Reading a Lysine-Studded, Greasy Loop Surface: A Nanobody Worked Through Step by Step

The target is a cell surface protein from Acetivibrio ethanolgignens, and the sequence shown may be one domain of it. The site is a set of loops that poses a mixed chemical problem. Greasy residues (L72, I75, V80, L83, P85, F88, V91, V92, I93) lie among lysines (K64, K70, K73, K78) and two acids (D86, E89), and the loop backbones offer hydrogen-bonding groups of their own. A binder has to cover the grease, satisfy the polar groups and avoid crowding the lysines with more positive charge.

Target sequence: MFTYKIENSYCAITGYKGEVPSELVVPETIEGATVCSITDNAFAGCTTLEKVTLPPTVQMIGHKAFKDCKNLKTINTKNVTHLRPDAFEGVVIA

The binder is a nanobody, a single antibody domain that makes contact mainly through three loops, CDR1 to CDR3. Residues are numbered sequentially along each chain as shown.

Starting nanobody: QVQLVESGGGLVQVGGSLRLSCVVSGSIDRLDLMGWYRQAPGKRREMVADINDDGSAYYAGSVKGRFTISRDNAKKTSYLQMNNVKPEDTGVYYCRLISDSIYWGQGTQVTVSS

Both the structures and the binding outcomes here are computed from modeled complexes, not measured. Each step is compared with the baseline, the best design so far.

1. What happens when R30->W + L33->Y in CDR1 join A57->W in CDR2? Together they are predicted to destabilize the complex strongly. In the baseline, binder R30 hydrogen-bonds to the backbone of target K78, L33 rests against P85 and F88, and A57 only grazes P85. The triple variant yields no trustworthy pose, so its new contacts cannot be read. Three larger aromatic side chains may simply be too bulky here, but the step cannot say which one matters. The baseline is unchanged.

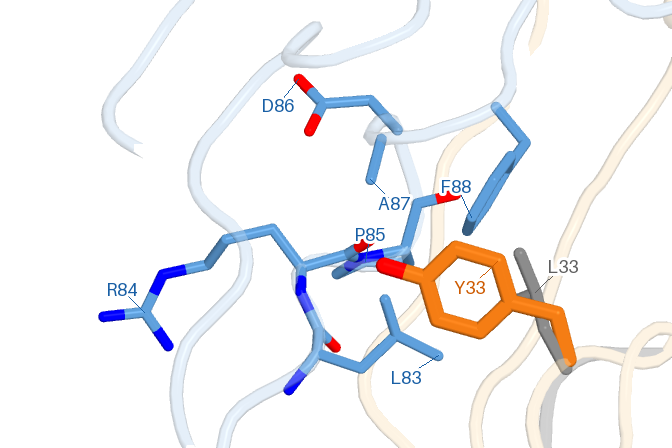
L33->Y, with the old side chain in gray, the new one in orange and target residues L83, P85 and F88 among those in blue, laid onto the earlier design's pose. In every panel, a dashed line is a polar contact in that particular model; only those that persist from model to model count as bonds in the text.

2. Can a shorter, uncharged polar side chain replace the arginine in CDR3, as in R96->Q? The model says no: this single substitution is predicted to destabilize the complex strongly. R96 hydrogen-bonds to the backbone of target F88 and V91 and also lies against F88. Glutamine can still hydrogen-bond, but it is shorter and has no charge, which probably leaves it unable to do the same job. No reliable pose emerges, and R96 stays.

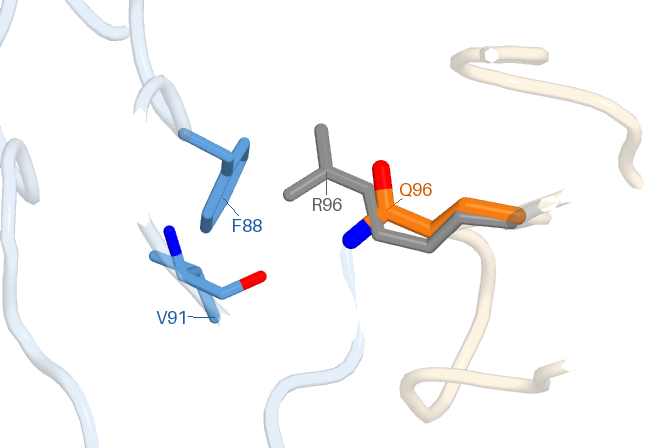
R96->Q near target residues F88 and V91, laid onto the earlier design's pose.

3. What do D32->L in CDR1, D54->G in CDR2 and S101->N in CDR3 do together? They are predicted to stabilize the complex by a large margin, and all three carry forward. D32 had hydrogen-bonded to target T77; L32 instead lies against V80 and L83, and L33 now reaches L83 too. Position 54 has no steady contact before or after. N101 touches K73, T74 and I75 only lightly, without the hydrogen bonds S101 made. Greasy contact at position 32 is a likely contributor, but the three substitutions are not separated.

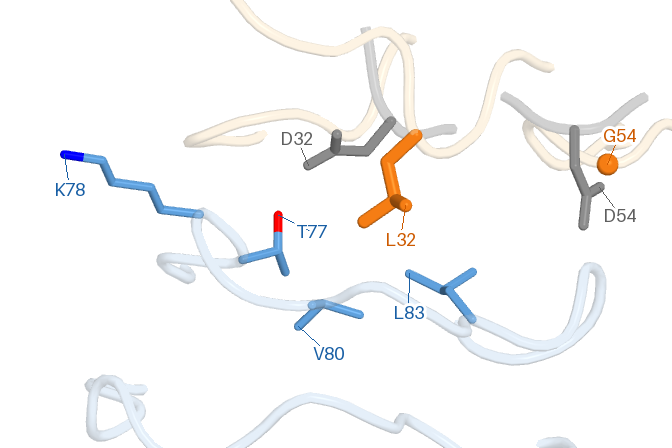
D32->L and D54->G, with target residues T77, K78, V80 and L83.

4. How does the new baseline respond to Y58->S in CDR2 + D100->E in CDR3? The pair is predicted to destabilize the complex. Y58 hydrogen-bonds to target K64 and E89 and covers P85, D86 and E89; S58 keeps only the contact with P85 and D86. E100 still makes light contact around I75 to T77. Elsewhere, W104 loses its hydrogen bond to the I93 backbone. Serine is probably too small to replace tyrosine, though D100->E may share the blame. Neither is kept.

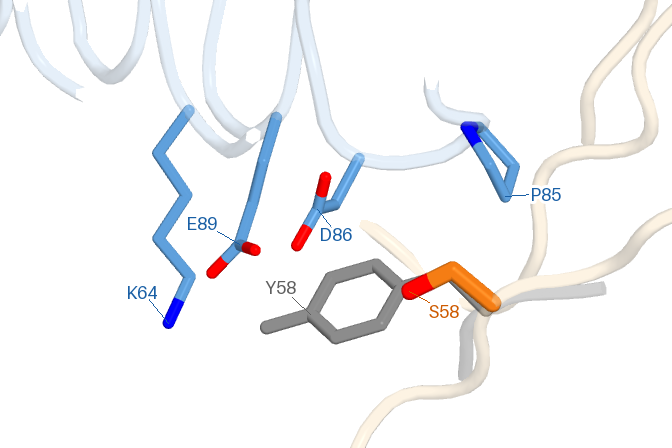
Y58->S beside target residues K64, P85, D86 and E89.

5. Does L33->Y fare differently when paired with Y58->N? It is again predicted to destabilize the complex strongly. L33 sits against target L83, P85 and F88, while Y58 supplies both hydrogen bonds and broad contact. The model finds no dependable pose for the variant. Adding a polar hydroxyl to a greasy patch while removing an aromatic ring nearby is a plausible double cost, but the two effects remain entangled. The baseline holds.

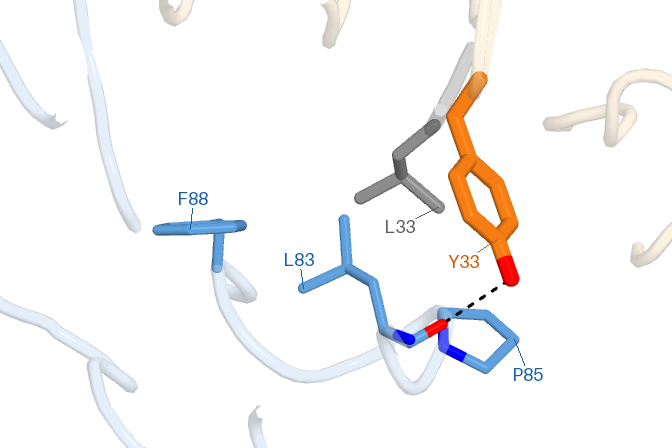
L33->Y beside target residues L83, P85 and F88.

6. Could a large aromatic ring serve at position 96, in R96->W + N101->T? This combination is predicted to destabilize the complex strongly. R96 offers hydrogen bonds to the backbone of target F88 and V91, and N101 only brushes K73, T74 and I75. Tryptophan has no positive charge and a very different shape, which likely makes it a poor stand-in for arginine. With no confident placement and a second substitution present, that remains an inference. Both are dropped.

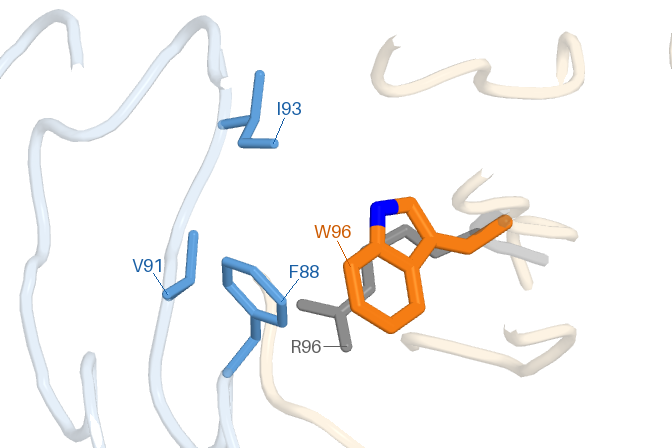
R96->W with target residues F88, V91 and I93.

7. What if the CDR1 arginine becomes a small greasy residue, R30->V? Alone, this substitution is predicted to destabilize the complex. In the current baseline, R30 hydrogen-bonds to the backbone of target V80. V30 cannot make a side-chain hydrogen bond, and it only skims K78. I98 gains contact with T77, but that apparently does not compensate. R30 remains.

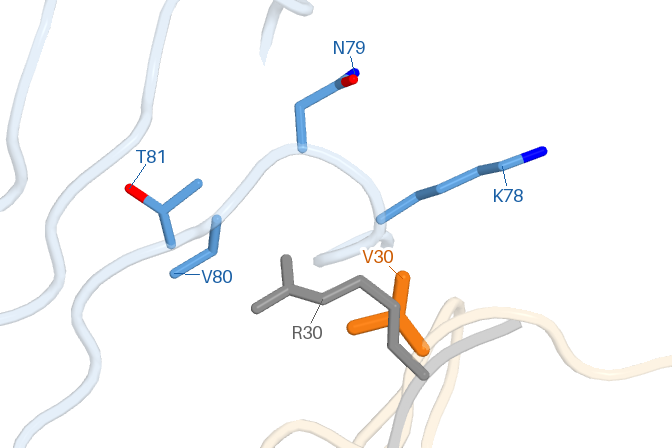
R30->V near target residues K78, N79, V80 and T81.

8. How do L32->M in CDR1 and I98->Y + D100->V in CDR3 behave as a set? They are predicted to destabilize the complex strongly. L32 covers target V80 and L83, I98 rests on F88, and D100 lightly meets I75, N76 and T77. The variant has no pose worth interpreting. The set mixes a modest change between greasy residues, a much larger ring and the loss of a negative charge, so no single cause can be named. The baseline stands.

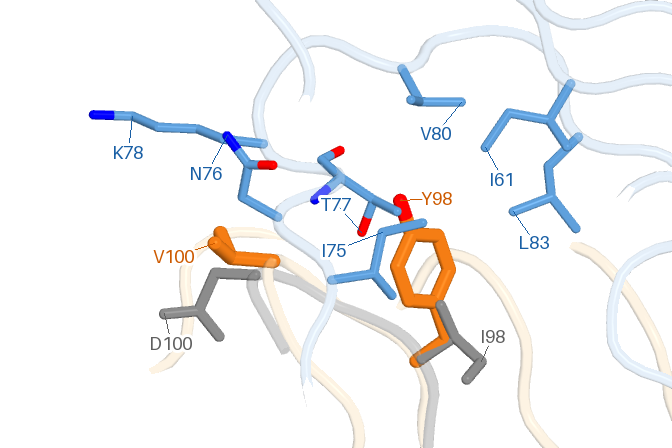
I98->Y and D100->V, with target residues including I75, T77, K78 and V80, laid onto the earlier design's pose.

9. What does removing only the charge at position 100 do, through D100->N? This is predicted to destabilize the complex. Asparagine is close to aspartate in size and keeps the same light contacts with target I75, N76 and T77, so the lost negative charge probably matters, although no direct charge pairing appears. Farther away, W104 loses its hydrogen bond to the I93 backbone and its contact with A94, and R44 comes near the like-charged K70. D100 is retained.

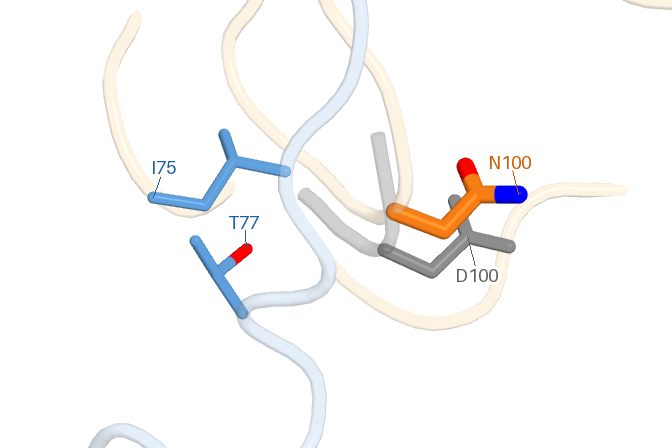
D100->N beside target residues I75 and T77.

10. How much rests on the hydroxyl of Y58, when Y58->F comes with L32->Y? The pair is predicted to destabilize the complex strongly. F58 still covers target P85, D86 and E89 but loses the hydrogen bonds to K64 and E89. Y32 moves its contact from V80 and L83 to T77 and K78, with a new hydrogen bond to the K78 backbone. Lost polar contacts at 58 and lost greasy contact at 32 are both reasonable explanations, and this step cannot divide them. Neither substitution is adopted.

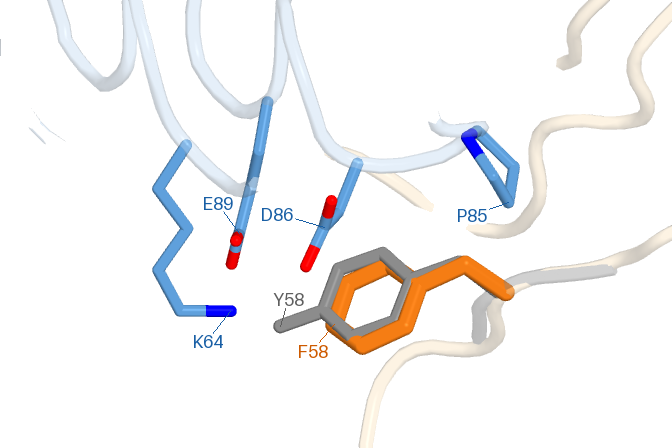
Y58->F beside target residues K64, P85, D86 and E89.

11. What follows from L32->F + Y58->R + R96->M? The trio is predicted to destabilize the complex strongly. It alters three contact points at once: L32 against target V80 and L83, Y58 around K64 to E89, and R96 at the backbone of F88 and V91. Methionine cannot replace arginine's charge or side-chain hydrogen bonds, and R58 would bring positive charge close to K64. Either could contribute, but without a credible pose the shares are unknown. The baseline persists.

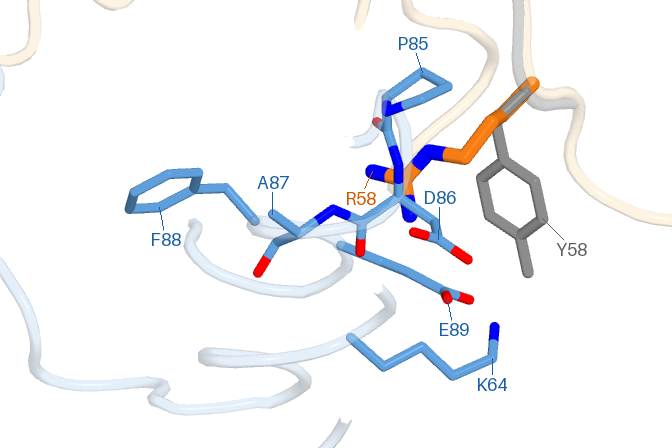
Y58->R with target residues including K64, P85, D86 and E89, laid onto the earlier design's pose.

12. Is there room for more positive charge in CDR3, in N101->R + S56->T? Together they are predicted to destabilize the complex. T56 keeps the contact S56 made with target P85. R101 lightly touches K73 and I75, and R44 again sits close to K70. Added positive charge beside lysines is the likeliest problem, though S56->T is not ruled out. N101 and S56 stay.

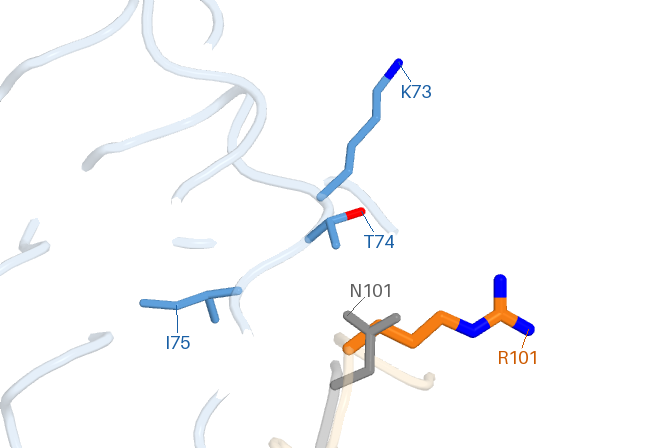
N101->R near target residues K73, T74 and I75.

13. Would phenylalanine suit position 96, in R96->F on its own? It is predicted to destabilize the complex strongly. Phenylalanine could in principle meet the ring of target F88, but it has no polar group to replace R96's hydrogen bonds to the F88 and V91 backbone. That loss is the probable reason, even though the model provides no settled pose to confirm it. Arginine is kept.

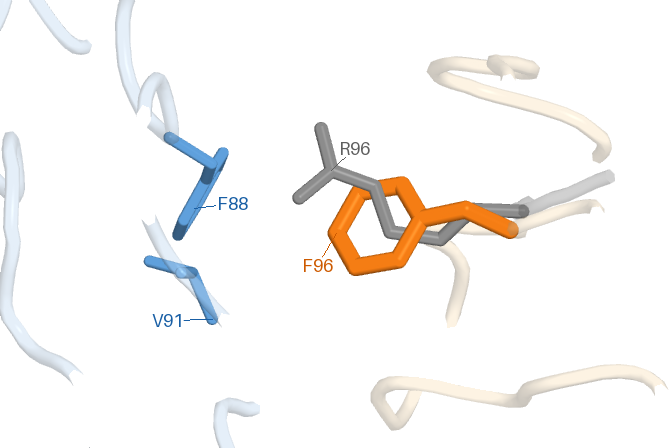
R96->F near target residues F88 and V91.

14. What does a slightly larger polar side chain do at position 99, in S99->N? It leaves the predicted stability of the complex essentially unchanged. Residue 99 hydrogen-bonds to target T77 through its own backbone, so the bond survives the substitution. D100 gains hydrogen bonds to I75 and T77, while L32 loses V80, I102 loses I75 and W104 loses its bond to I93. Gains and losses may roughly cancel. S99 remains in the baseline.

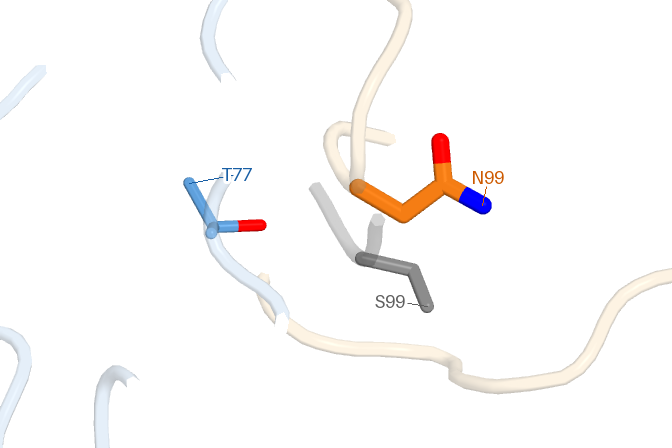
S99->N beside target residue T77.

15. How do A57->G in CDR2 and S99->G + N101->L in CDR3 work together? The trio is predicted to destabilize the complex strongly. Yet G57 still grazes target P85, G99 keeps its backbone hydrogen bond to T77, and L101 even gains contact with T74. Only the approach of R44 to K70 looks unfavorable. The contacts do not explain so large a drop, and nothing is carried forward.

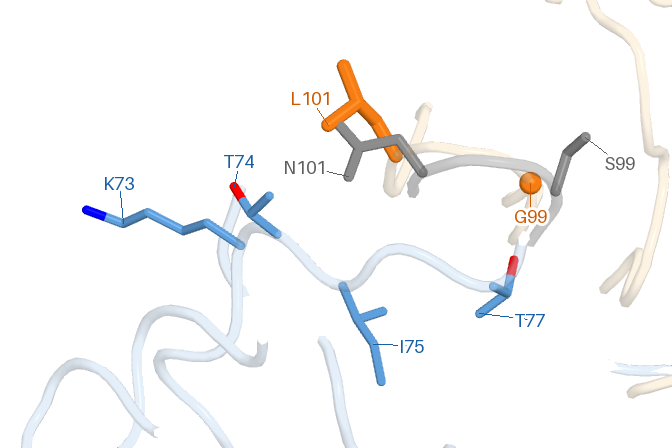
S99->G and N101->L, with target residues K73, T74, I75 and T77.

16. What does D50->V in CDR2 do alongside S99->Y in CDR3? The pair is predicted to stabilize the complex, and both enter the baseline. V50 settles against target P85, which D50 only grazed. Y99 keeps its backbone hydrogen bonding to T77 and adds side-chain contact with K78. There are costs: L33 leaves F88, R96 loses its hydrogen bond to the F88 backbone, and R44 nears K70. The larger contact surface of Y99 is a plausible benefit, but the pair alone does not isolate it.

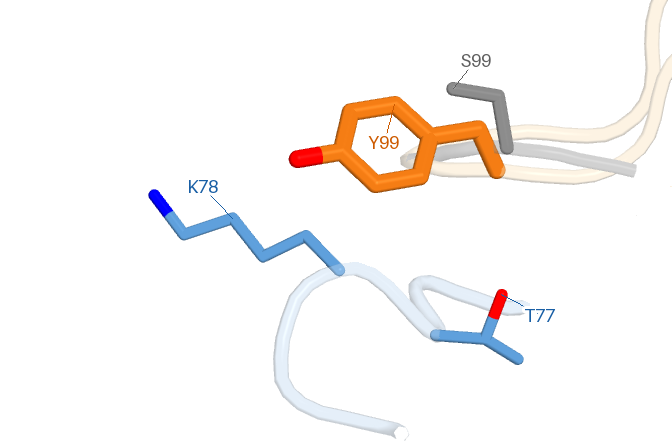
S99->Y with target residues T77 and K78.

17. With Y99 in place, what does returning position 50 to aspartate do, through V50->D? This reversal is predicted to stabilize the complex further, so D50 returns and Y99 stays. D50 merely grazes target P85, but L33 regains F88 and R96 regains its hydrogen bond to the F88 backbone. Those recovered contacts probably outweigh V50's greasy one. The design now differs from the baseline before step 16 only by S99->Y, which isolates that substitution as a predicted improvement.

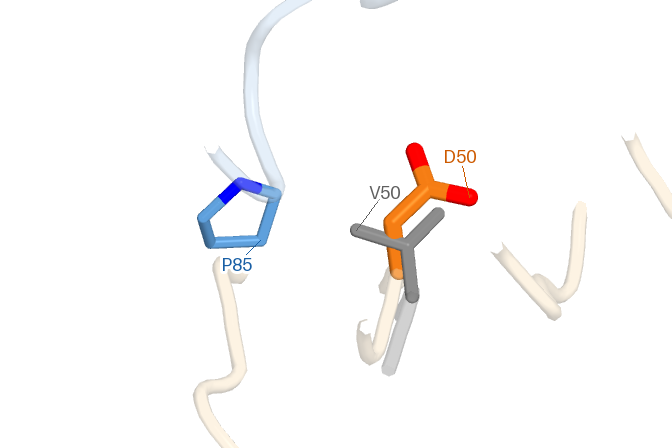
V50->D beside target residue P85.

18. Can N52->L in CDR2 and N101->F + I102->V in CDR3 add greasy surface or trim it usefully? They are predicted to destabilize the complex strongly. N52 hydrogen-bonds to the backbone of target L83, which leucine's side chain cannot do. I102 covers L72, K73 and I75, where valine is smaller. The lost hydrogen bond is a reasonable suspect, but three substitutions and no usable pose leave the cause open. All are set aside.

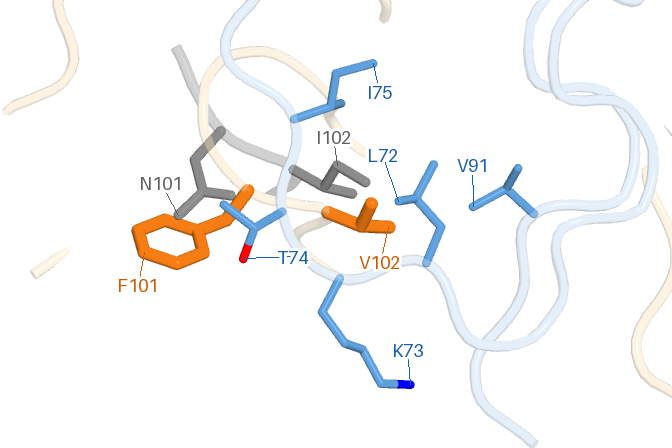
N101->F and I102->V, with target residues L72, K73, T74, I75 and V91.

19. What changes with R30->S in CDR1 + Y99->H in CDR3? The pair is predicted to destabilize the complex. R30 hydrogen-bonds to the backbone of target K78 and V80, whereas S30 has no steady contact. H99 retains the hydrogen bonding to T77 and the contact with K78, while R45 loses V92. Serine's short side chain probably explains much of the loss, though Y99->H is not cleared. R30 and Y99 remain.

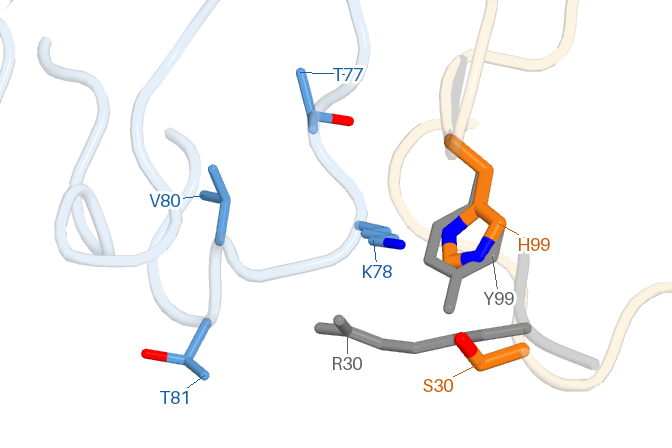
R30->S and Y99->H, with target residues T77, K78, V80 and T81.

The best design overall is therefore the one from step 17. It carries D32->L, D54->G, S99->Y and S101->N relative to the start, and it is predicted to stabilize the complex by a large margin over that starting point.

Best nanobody: QVQLVESGGGLVQVGGSLRLSCVVSGSIDRLLLMGWYRQAPGKRREMVADINDGGSAYYAGSVKGRFTISRDNAKKTSYLQMNNVKPEDTGVYYCRLIYDNIYWGQGTQVTVSS

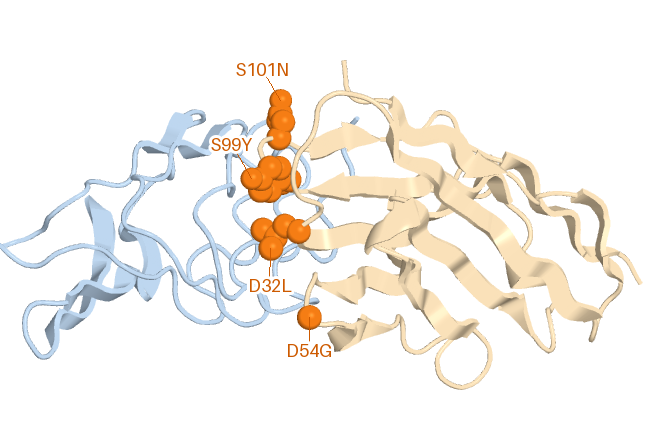
The whole final complex, with the target in pale blue, the binder in pale orange and the side chains that differ from the start as orange spheres.

What does this target want from a binder? The predictions favor arginine at position 96 most clearly. Its side chain hydrogen-bonds to the backbone of target F88 and V91, and glutamine and phenylalanine each fail there on their own. Arginine is also favored at position 30, where it reaches the backbone of K78 and V80; valine alone is worse, and serine is worse in company.

Around V80, L83, P85 and F88, the predictions favor leucine at positions 32 and 33. Replacements there all lose, but always alongside other substitutions, so this lesson is less certain. The same caution applies to Y58, which combines a ring over P85, D86 and E89 with hydrogen bonds to K64 and E89: no replacement matches it, yet none was tested alone. N52, bonded to the L83 backbone, and I102, set against L72 and I75, also look worth keeping on thinner evidence.

At position 99, the binder's backbone holds T77 whatever the side chain, and tyrosine adds contact with K78. At position 100, aspartate is favored over asparagine. At position 50, aspartate is favored over valine once Y99 is present, a reminder that a new greasy contact can cost better ones nearby.

The predictions advise against giving up side-chain hydrogen bonds to the target's backbone, and they hint that extra positive charge near K64, K70 and K73 is unwelcome. N101 belongs to the best design, but its own contribution, like that of G54, was never isolated.